# Mutating a nanobody against TehB

The target was the tellurite resistance protein TehB from Enterobacteriaceae.

Target sequence: MLRIPENFVHSRSTPFWNQDTAPKALFTHHNTKAHVYGRLSVMQGAVRYFGFPDGDATEPDVEVVIEAGSFGISPPQKWHRIEPVDRRYLFQYRFLRRSRCHP

Starting nanobody: QVQLQESGGGLVQAGGSLRLSCAASERLSSIHWVGWFRQGPGKEREFAAAIIVETGTTYYADSVKGRFTISRDNDKNTVYLQMNSLKPDDTAVYYCAAEVWDPDRGQSDFVGTPYWGQGTQVTVSS

Predicted starting complex, target first:
């Protein structure tokens, strides 16, 4: 699913991270829990997103560039990493979880 | 869809000031962040400033920090960019952009785009 389903709602956001504050773990393989979508909003610089079929894979099955002013979607449990394209950057993750209340 | 309309651009001498406005077509409460981006002659579009609407937290590119101030007026659904101590290097088309809270809007494949205004020209003469 490339679109976040209607029954998912905002859970939390990280700060906007820059080159001085970004956790190193973002640049290594990681994933979200089941039923959690990640939304990567890029404000400054560009960020390359690599998605993997599983946590052991060395070859990505997804490779996209998220330009400044754009965002990317990471599905639940998708193993991925990101790589800044530019030395100076600014980006944020938002996390969305399935709501127990249906509209 | 959110529509964004920039205004306030123009010709100004170095050292002068301008205030840009970005009027949104819906309440700012539906918007997560508003940002100003600029594209100078022969340059790629670059980030200038942003505000997180809910908290008022602001971010600035190093090149404008201390000279530019981003702010918002929720009653007017408008975000402002006050630009002081302008330099010829600040000459650019200035665009505002906004990402809304609704996660479905602007999405395609793995990458989506926020809403963009049409831009307003700022020209700083020496």
């Amino acid at each position: 699913m490339l679109r976040i389903p209607e029954n998912f709602v905002h859970s939390r956001s990280t700060p906007f991270w820059n080159q001085d504050t970004a956790p190193k773990a973002l640049f290594t393989h990681h994933n979200t829990k089941a039923h959690v979508y990640g939304r990567l909003s890029v404000m400054q610089g560009a960020v390359r997103y690599f998605g993997f079929p599983d946590g052991d894979a060395t070859e990505p099955d997804v490779e996209v560039v998220i330009e400044a002013g754009s965002f990317g979607i990471s599905p639940p449990q998708k193993w991925h990493r990101i790589e800044p394209v530019d030395r100076r950057y600014l980006f944020q993750y938002r996390f969305l979880r399935r709501s127990r209340c249906h509209p | 869809q959110v529509q964004l309309q920039e205004s306030g651009g123009g010709l100004v001498q170095a050292g002068g000031s301008l205030r840009l406005s970005c009027a949104a077509s819906e309440r700012l409460s539906s918007i997560h962040w508003v940002g100003w981006f600029r594209q100078g002659p022969g340059k790629e579009r670059e980030f200038a400033a942003a505000i997180i609407v809910e908290t008022g937290t602001t971010y600035y590119a190093d090149s404008v920090k201390g000279r530019f101030t981003i702010s918002r007026d929720n009653d007017k659904n408008t975000v402002y960019l006050q630009m002081n101590s302008l330099k010829p290097d600040d000459t650019a088309v200035y665009y505002c952009a906004a990402e809304v809270w609704d996660p479905d809007r602007g999405q395609s494949d793995f990458v989506g785009t926020p809403y963009w205004g049409q831009g307003t020209q700022v020209t700083v003469s020496s």

Every structure and binding effect described here was computed rather than measured.

(1) D102N and P114V left predicted affinity about unchanged. Binder Asn102 reached target Val9 and the His10 backbone, where aspartate had no steady partner, and Val114 added a backbone hydrogen bond to target Gly69. Losses elsewhere, including Pro103's hold on target Ile4 and Arg39, may have offset these gains. The starting nanobody remained the template, the best design so far.

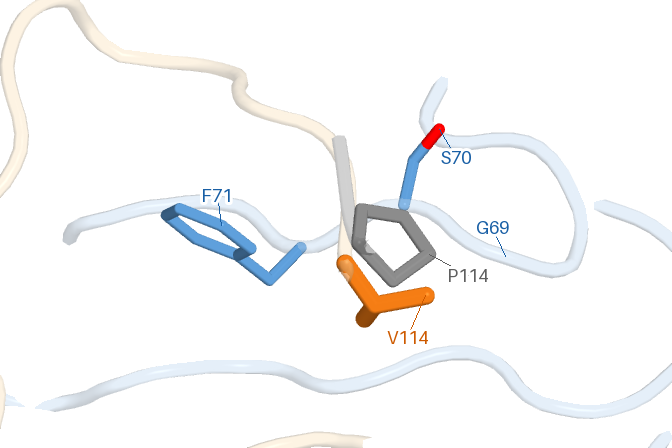
P114V near target Gly69, Ser70 and Phe71, with the old side chain gray, the new orange and the target blue. Each close-up shows one of several predicted models, with close polar atoms joined by dashes; only those that persist from model to model count as bonds in the text.

(2) With D109L, predicted affinity held steady. In the binder's CDR3 loop, Asp109 had only grazed target Leu2, whereas leucine lay against target Ile73. This hydrophobic contact came with losses at target Phe16, Met43 and Arg39, and the mutation was not kept.

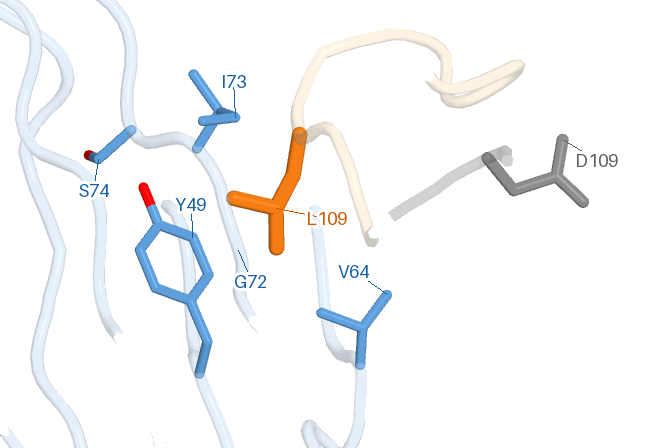
D109L near target Val64 and Ile73, with the old binder laid onto the new pose.

(3) G112L made the nanobody far less likely to bind, by the model. Binder Gly112 had hydrogen-bonded to target Phe71, backbone to backbone, and the variant could not be placed reliably. So close an approach probably leaves little room for a side chain.

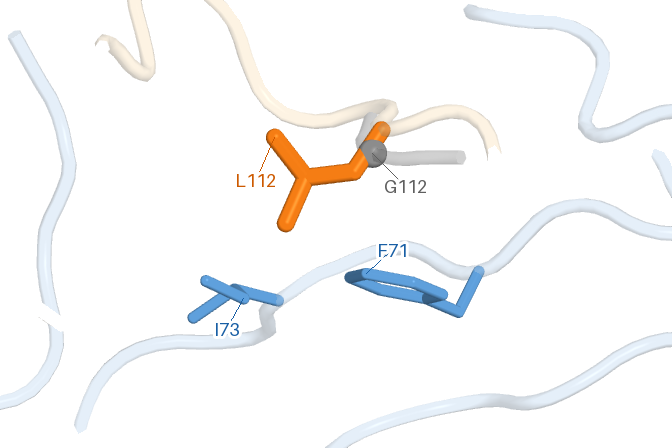
G112L beside target Phe71 and Ile73.

(4) Predicted affinity decreased with D104N and G112E. Binder Asn104 traded a backbone hydrogen bond to target Arg3 for packing against Arg3 and Glu6. Glu112 kept the bond to target Phe71 and gained a salt bridge to Arg39, but neighbouring Val111 lost target Val64, suggesting that the loop shifted to make room.

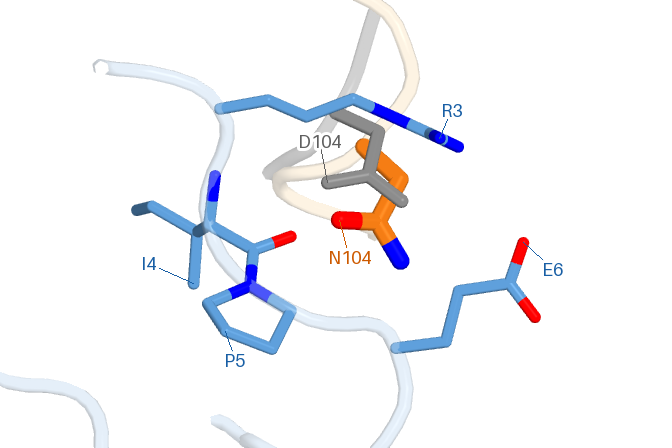
D104N beside target Arg3, Ile4, Pro5 and Glu6.

(5) Y59I lowered predicted affinity. At this CDR2 position, isoleucine touched target Phe16 and Leu90 just as tyrosine had. Binder Trp33 lost target Phe16, however, and Gln107 lost target Ile73, so the cost may have been indirect.

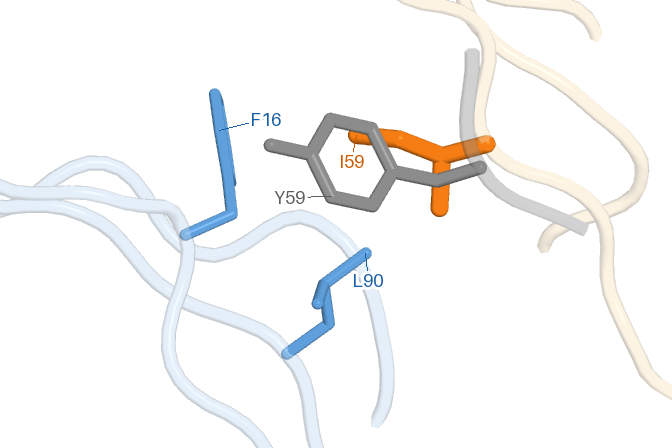
Y59I beside target Phe16 and Leu90.

(6) The pair P103D and T113Y made no appreciable difference to predicted affinity. Binder Asp103 formed a salt bridge with target Arg39 but gave up proline's packing against Ile4 and Leu96, while Tyr113 settled against target Ser70. The exchanges apparently balanced, and the template stayed.

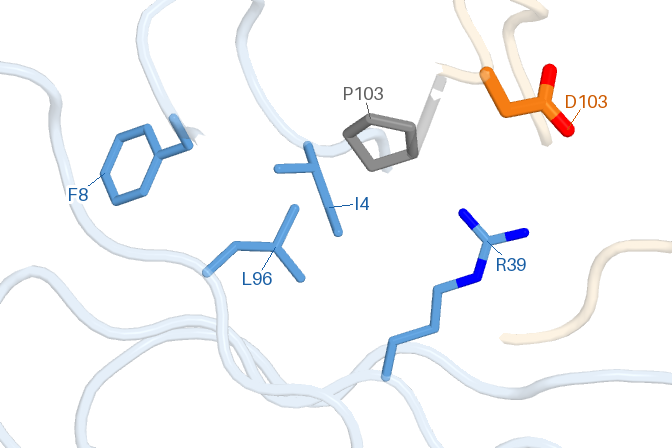
P103D among target Ile4, Phe8, Arg39 and Leu96.

(7) A variant carrying G106R and G112P was much less likely to bind, by the model. No dependable bound structure emerged. Proline lacks the amide hydrogen that a backbone donates and restricts its shape, so it could have disrupted pairing with target Phe71. Replacing binder Gly106, which had brushed the same residue, may also have contributed.

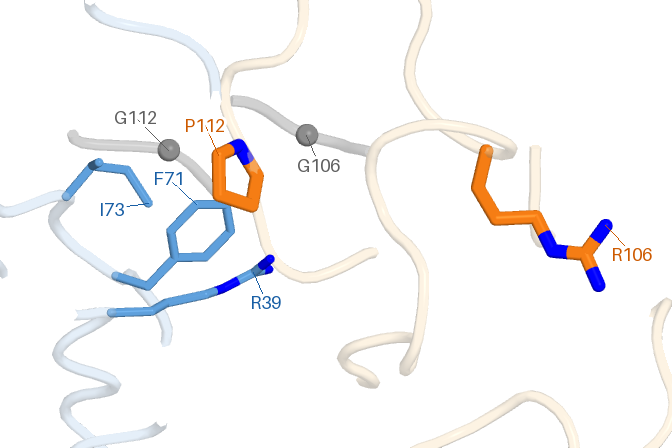
G112P and G106R laid onto the earlier design's pose, near target Arg39, Phe71 and Ile73.

(8) Predicted affinity was lower with Y59N and V111R. Binder Asn59 retained target Leu90 but lost Phe16, and Arg111 exchanged valine's packing against target Val64 for a hydrogen bond to the Val65 backbone. Both mutations removed hydrophobic contact, so either could have been responsible.

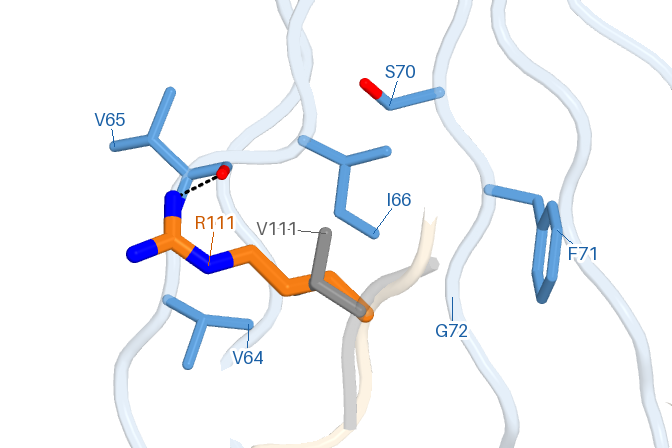
V111R near target Val64, Val65 and Ile66.

(9) Combining W33M with R105L decreased predicted affinity. Binder Met33, in CDR1, still touched target Phe16 and Met43, and Leu105 found target Leu2, Phe71 and Ile73. However, target Arg94 lost both its salt bridge to binder Glu99 and its hydrogen bond to the Trp101 backbone, which perhaps outweighed the new packing.

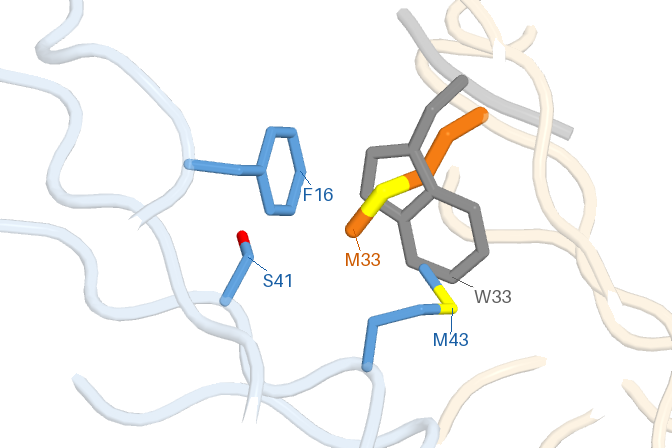
W33M beside target Phe16, Ser41 and Met43.

(10) After W101L and D109F, predicted affinity was much the same. Binder Leu101 preserved the contact with target His10 and the backbone hydrogen bond to Arg94, though not tryptophan's packing against that arginine. Phe109 paired its backbone with that of target Leu2. Other contacts came and went, and neither mutation was adopted.

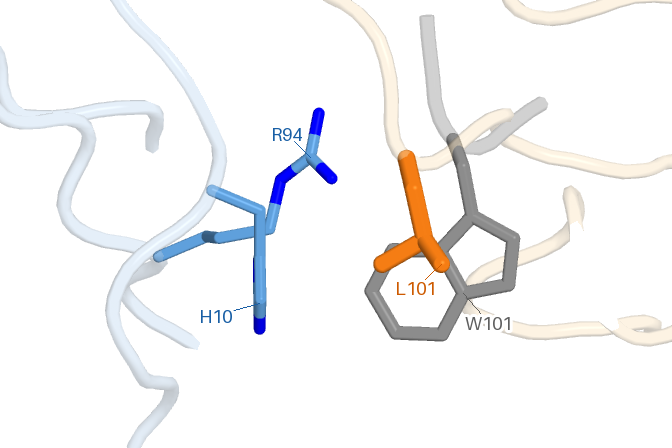
W101L beside target His10 and Arg94.

(11) S108Y with D109S increased predicted affinity, and this variant became the template. Binder Ser108 had lacked a stable contact, but tyrosine lay against target Phe71 and Ile73 while its backbone bonded to Leu2. Ser109 merely brushed target Met1, and binder Arg105 gained hydrogen bonds to the backbones of target Pro5 and Phe8. An aromatic ring covering a hydrophobic patch is a plausible explanation, although the mutations were not tested separately.

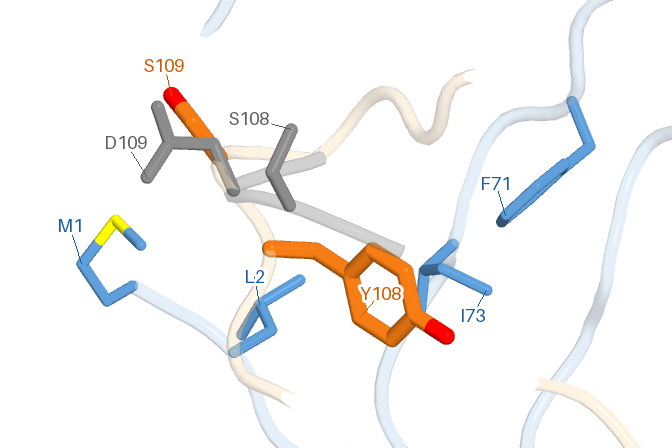
S108Y and D109S near target Met1, Leu2, Phe71 and Ile73.

(12) On the new template, D102W and Y108L gave lower predicted affinity. Binder Trp102, like the aspartate before it, hardly reached target Arg94. Leu108 touched target Arg3 instead of Leu2, Phe71 and Ile73, and binder Arg105 lost its new hydrogen bonds. In this pairing, leucine seemed unable to stand in for the ring.

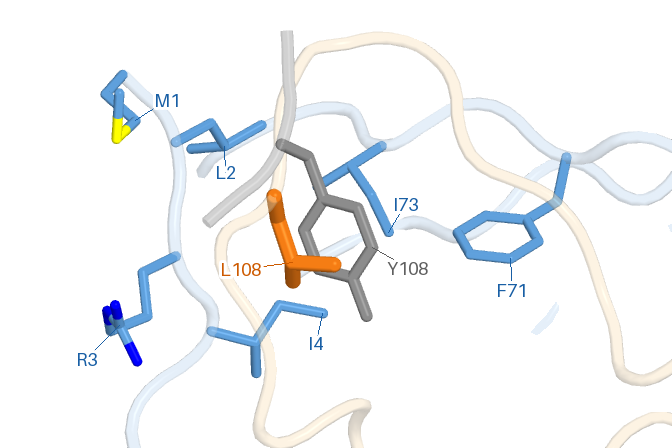
Y108L near target Leu2, Arg3, Phe71 and Ile73.

(13) Q107D left the nanobody about as likely to bind, by the model. Aspartate rested against target Met1 and Arg3 as glutamine had, forming no salt bridge despite the nearby positive charge. The template kept Gln107.

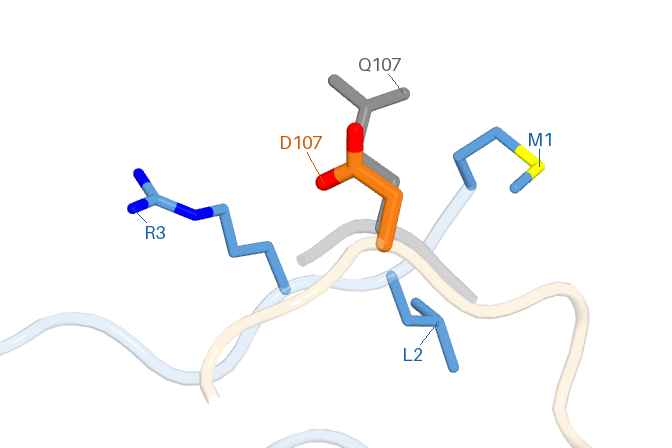
Q107D beside target Met1, Leu2 and Arg3.

(14) With W101L alone, predicted affinity was higher, and the mutation joined the template. Leucine kept tryptophan's contact with target His10 and its backbone bond to Arg94, so local contacts did not explain the gain. Elsewhere, binder Tyr59, Arg105 and Phe110 added contacts with target Phe16, Pro5 and Val64, respectively. The same mutation had brought no benefit in variant 10, with D109F and an earlier template, suggesting that context mattered.

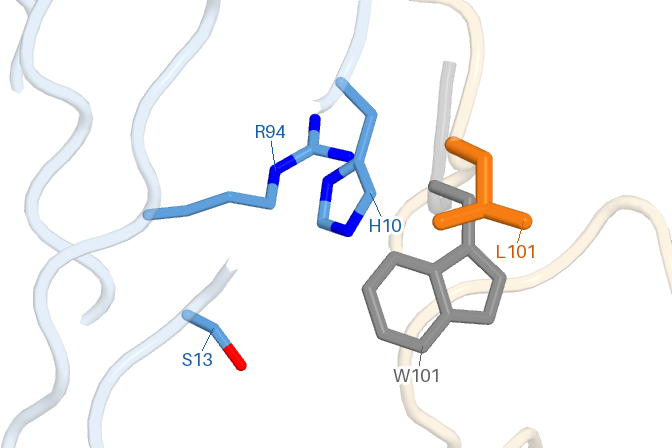
W101L near target His10, Ser13 and Arg94.

(15) V111I and G112D sharply decreased predicted affinity. Binder Ile111 added target Ile66 to the Val64 contact, and Asp112 formed a salt bridge with target Arg39 while still bonding to Phe71. These favorable-looking contacts did not account for the result. Every variant replacing Gly112 had fared worse, however, which suggests a need for glycine's small size or backbone freedom.

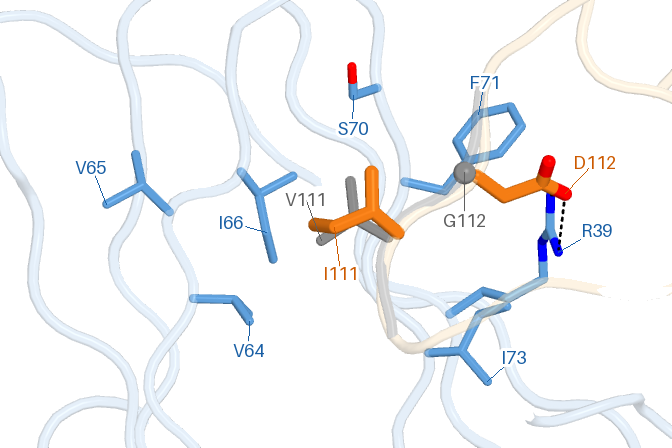
V111I and G112D near target Arg39, Val64, Ile66 and Phe71.

(16) Predicted affinity increased with Y59K and E99D, and both entered the template. Binder Lys59 lost tyrosine's hydrogen bond but still lay against target Phe16 and Leu90, presumably through its long hydrocarbon stem. Glu99 had engaged target Arg39 and Ser41; the shorter Asp99 formed salt bridges with both Arg39 and Arg94, while binder Trp33 took over the bond to Ser41. Better charge pairing may have helped, but neither mutation was isolated.

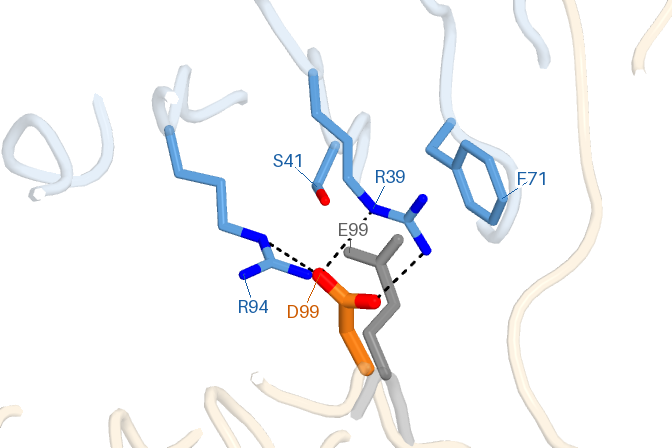
E99D among target Arg39, Ser41, Phe71 and Arg94.

(17) Y108E gave far lower predicted affinity. Binder Glu108 kept the backbone bond to target Leu2 and touched Met1, but lost the packing against Leu2, Phe71 and Ile73. Because the backbone bond survived, this single mutation pointed to the tyrosine side chain as the valuable part, with a carboxylate poorly suited to that hydrophobic patch.

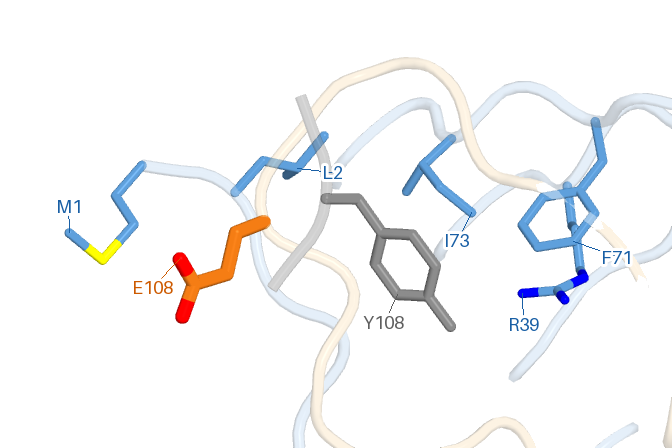
Y108E near target Met1, Leu2, Phe71 and Ile73.

The best design was variant 16, carrying Y59K, E99D, W101L, S108Y and D109S. Its predicted affinity was far higher than the starting nanobody's, and its interface was modelled with confidence.

Final sequence: QVQLQESGGGLVQAGGSLRLSCAASERLSSIHWVGWFRQGPGKEREFAAAIIVETGTTKYADSVKGRFTISRDNDKNTVYLQMNSLKPDDTAVYYCAADVLDPDRGQYSFVGTPYWGQGTQVTVSS

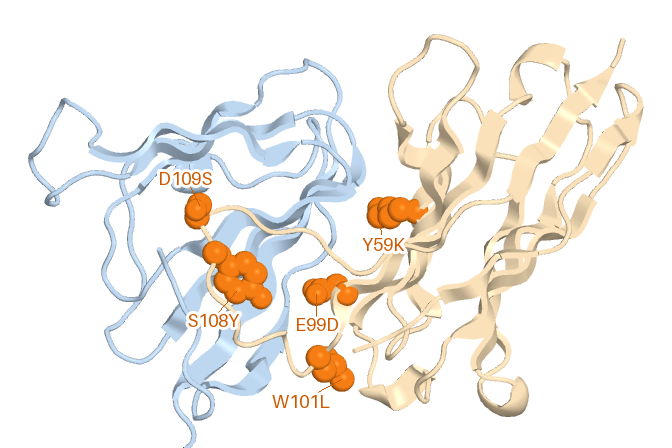
The whole final complex, with the target pale blue, the binder pale orange and side chains that differ from the start as orange spheres.

Against this target, the predictions favored an interface carried largely by CDR3. Binder Tyr108 covered target Leu2, Phe71 and Ile73, while Phe110 and Gly112 paired their backbones with the target strand at Ile73 and Phe71. Acidic Asp99 engaged target Arg39 and Arg94, leucine sufficed at binder position 101 beside target His10, and Arg105 bonded to the target backbone at Pro5 and Phe8. Outside that loop, binder Trp33, Phe37 and Phe47 covered target Met43, and the preferred designs had a long side chain, tyrosine or lysine, at binder position 59 against target Phe16 and Leu90.

The predictions most strongly disfavored replacing binder Gly112 or exchanging Tyr108 for an acid. Variants with isoleucine or asparagine at binder position 59, or with broken polar contacts to target Arg94 as in variant 9, also fared worse. An added salt bridge was not enough by itself: the model preferred designs that kept the aromatic packing and the glycine against the target strand.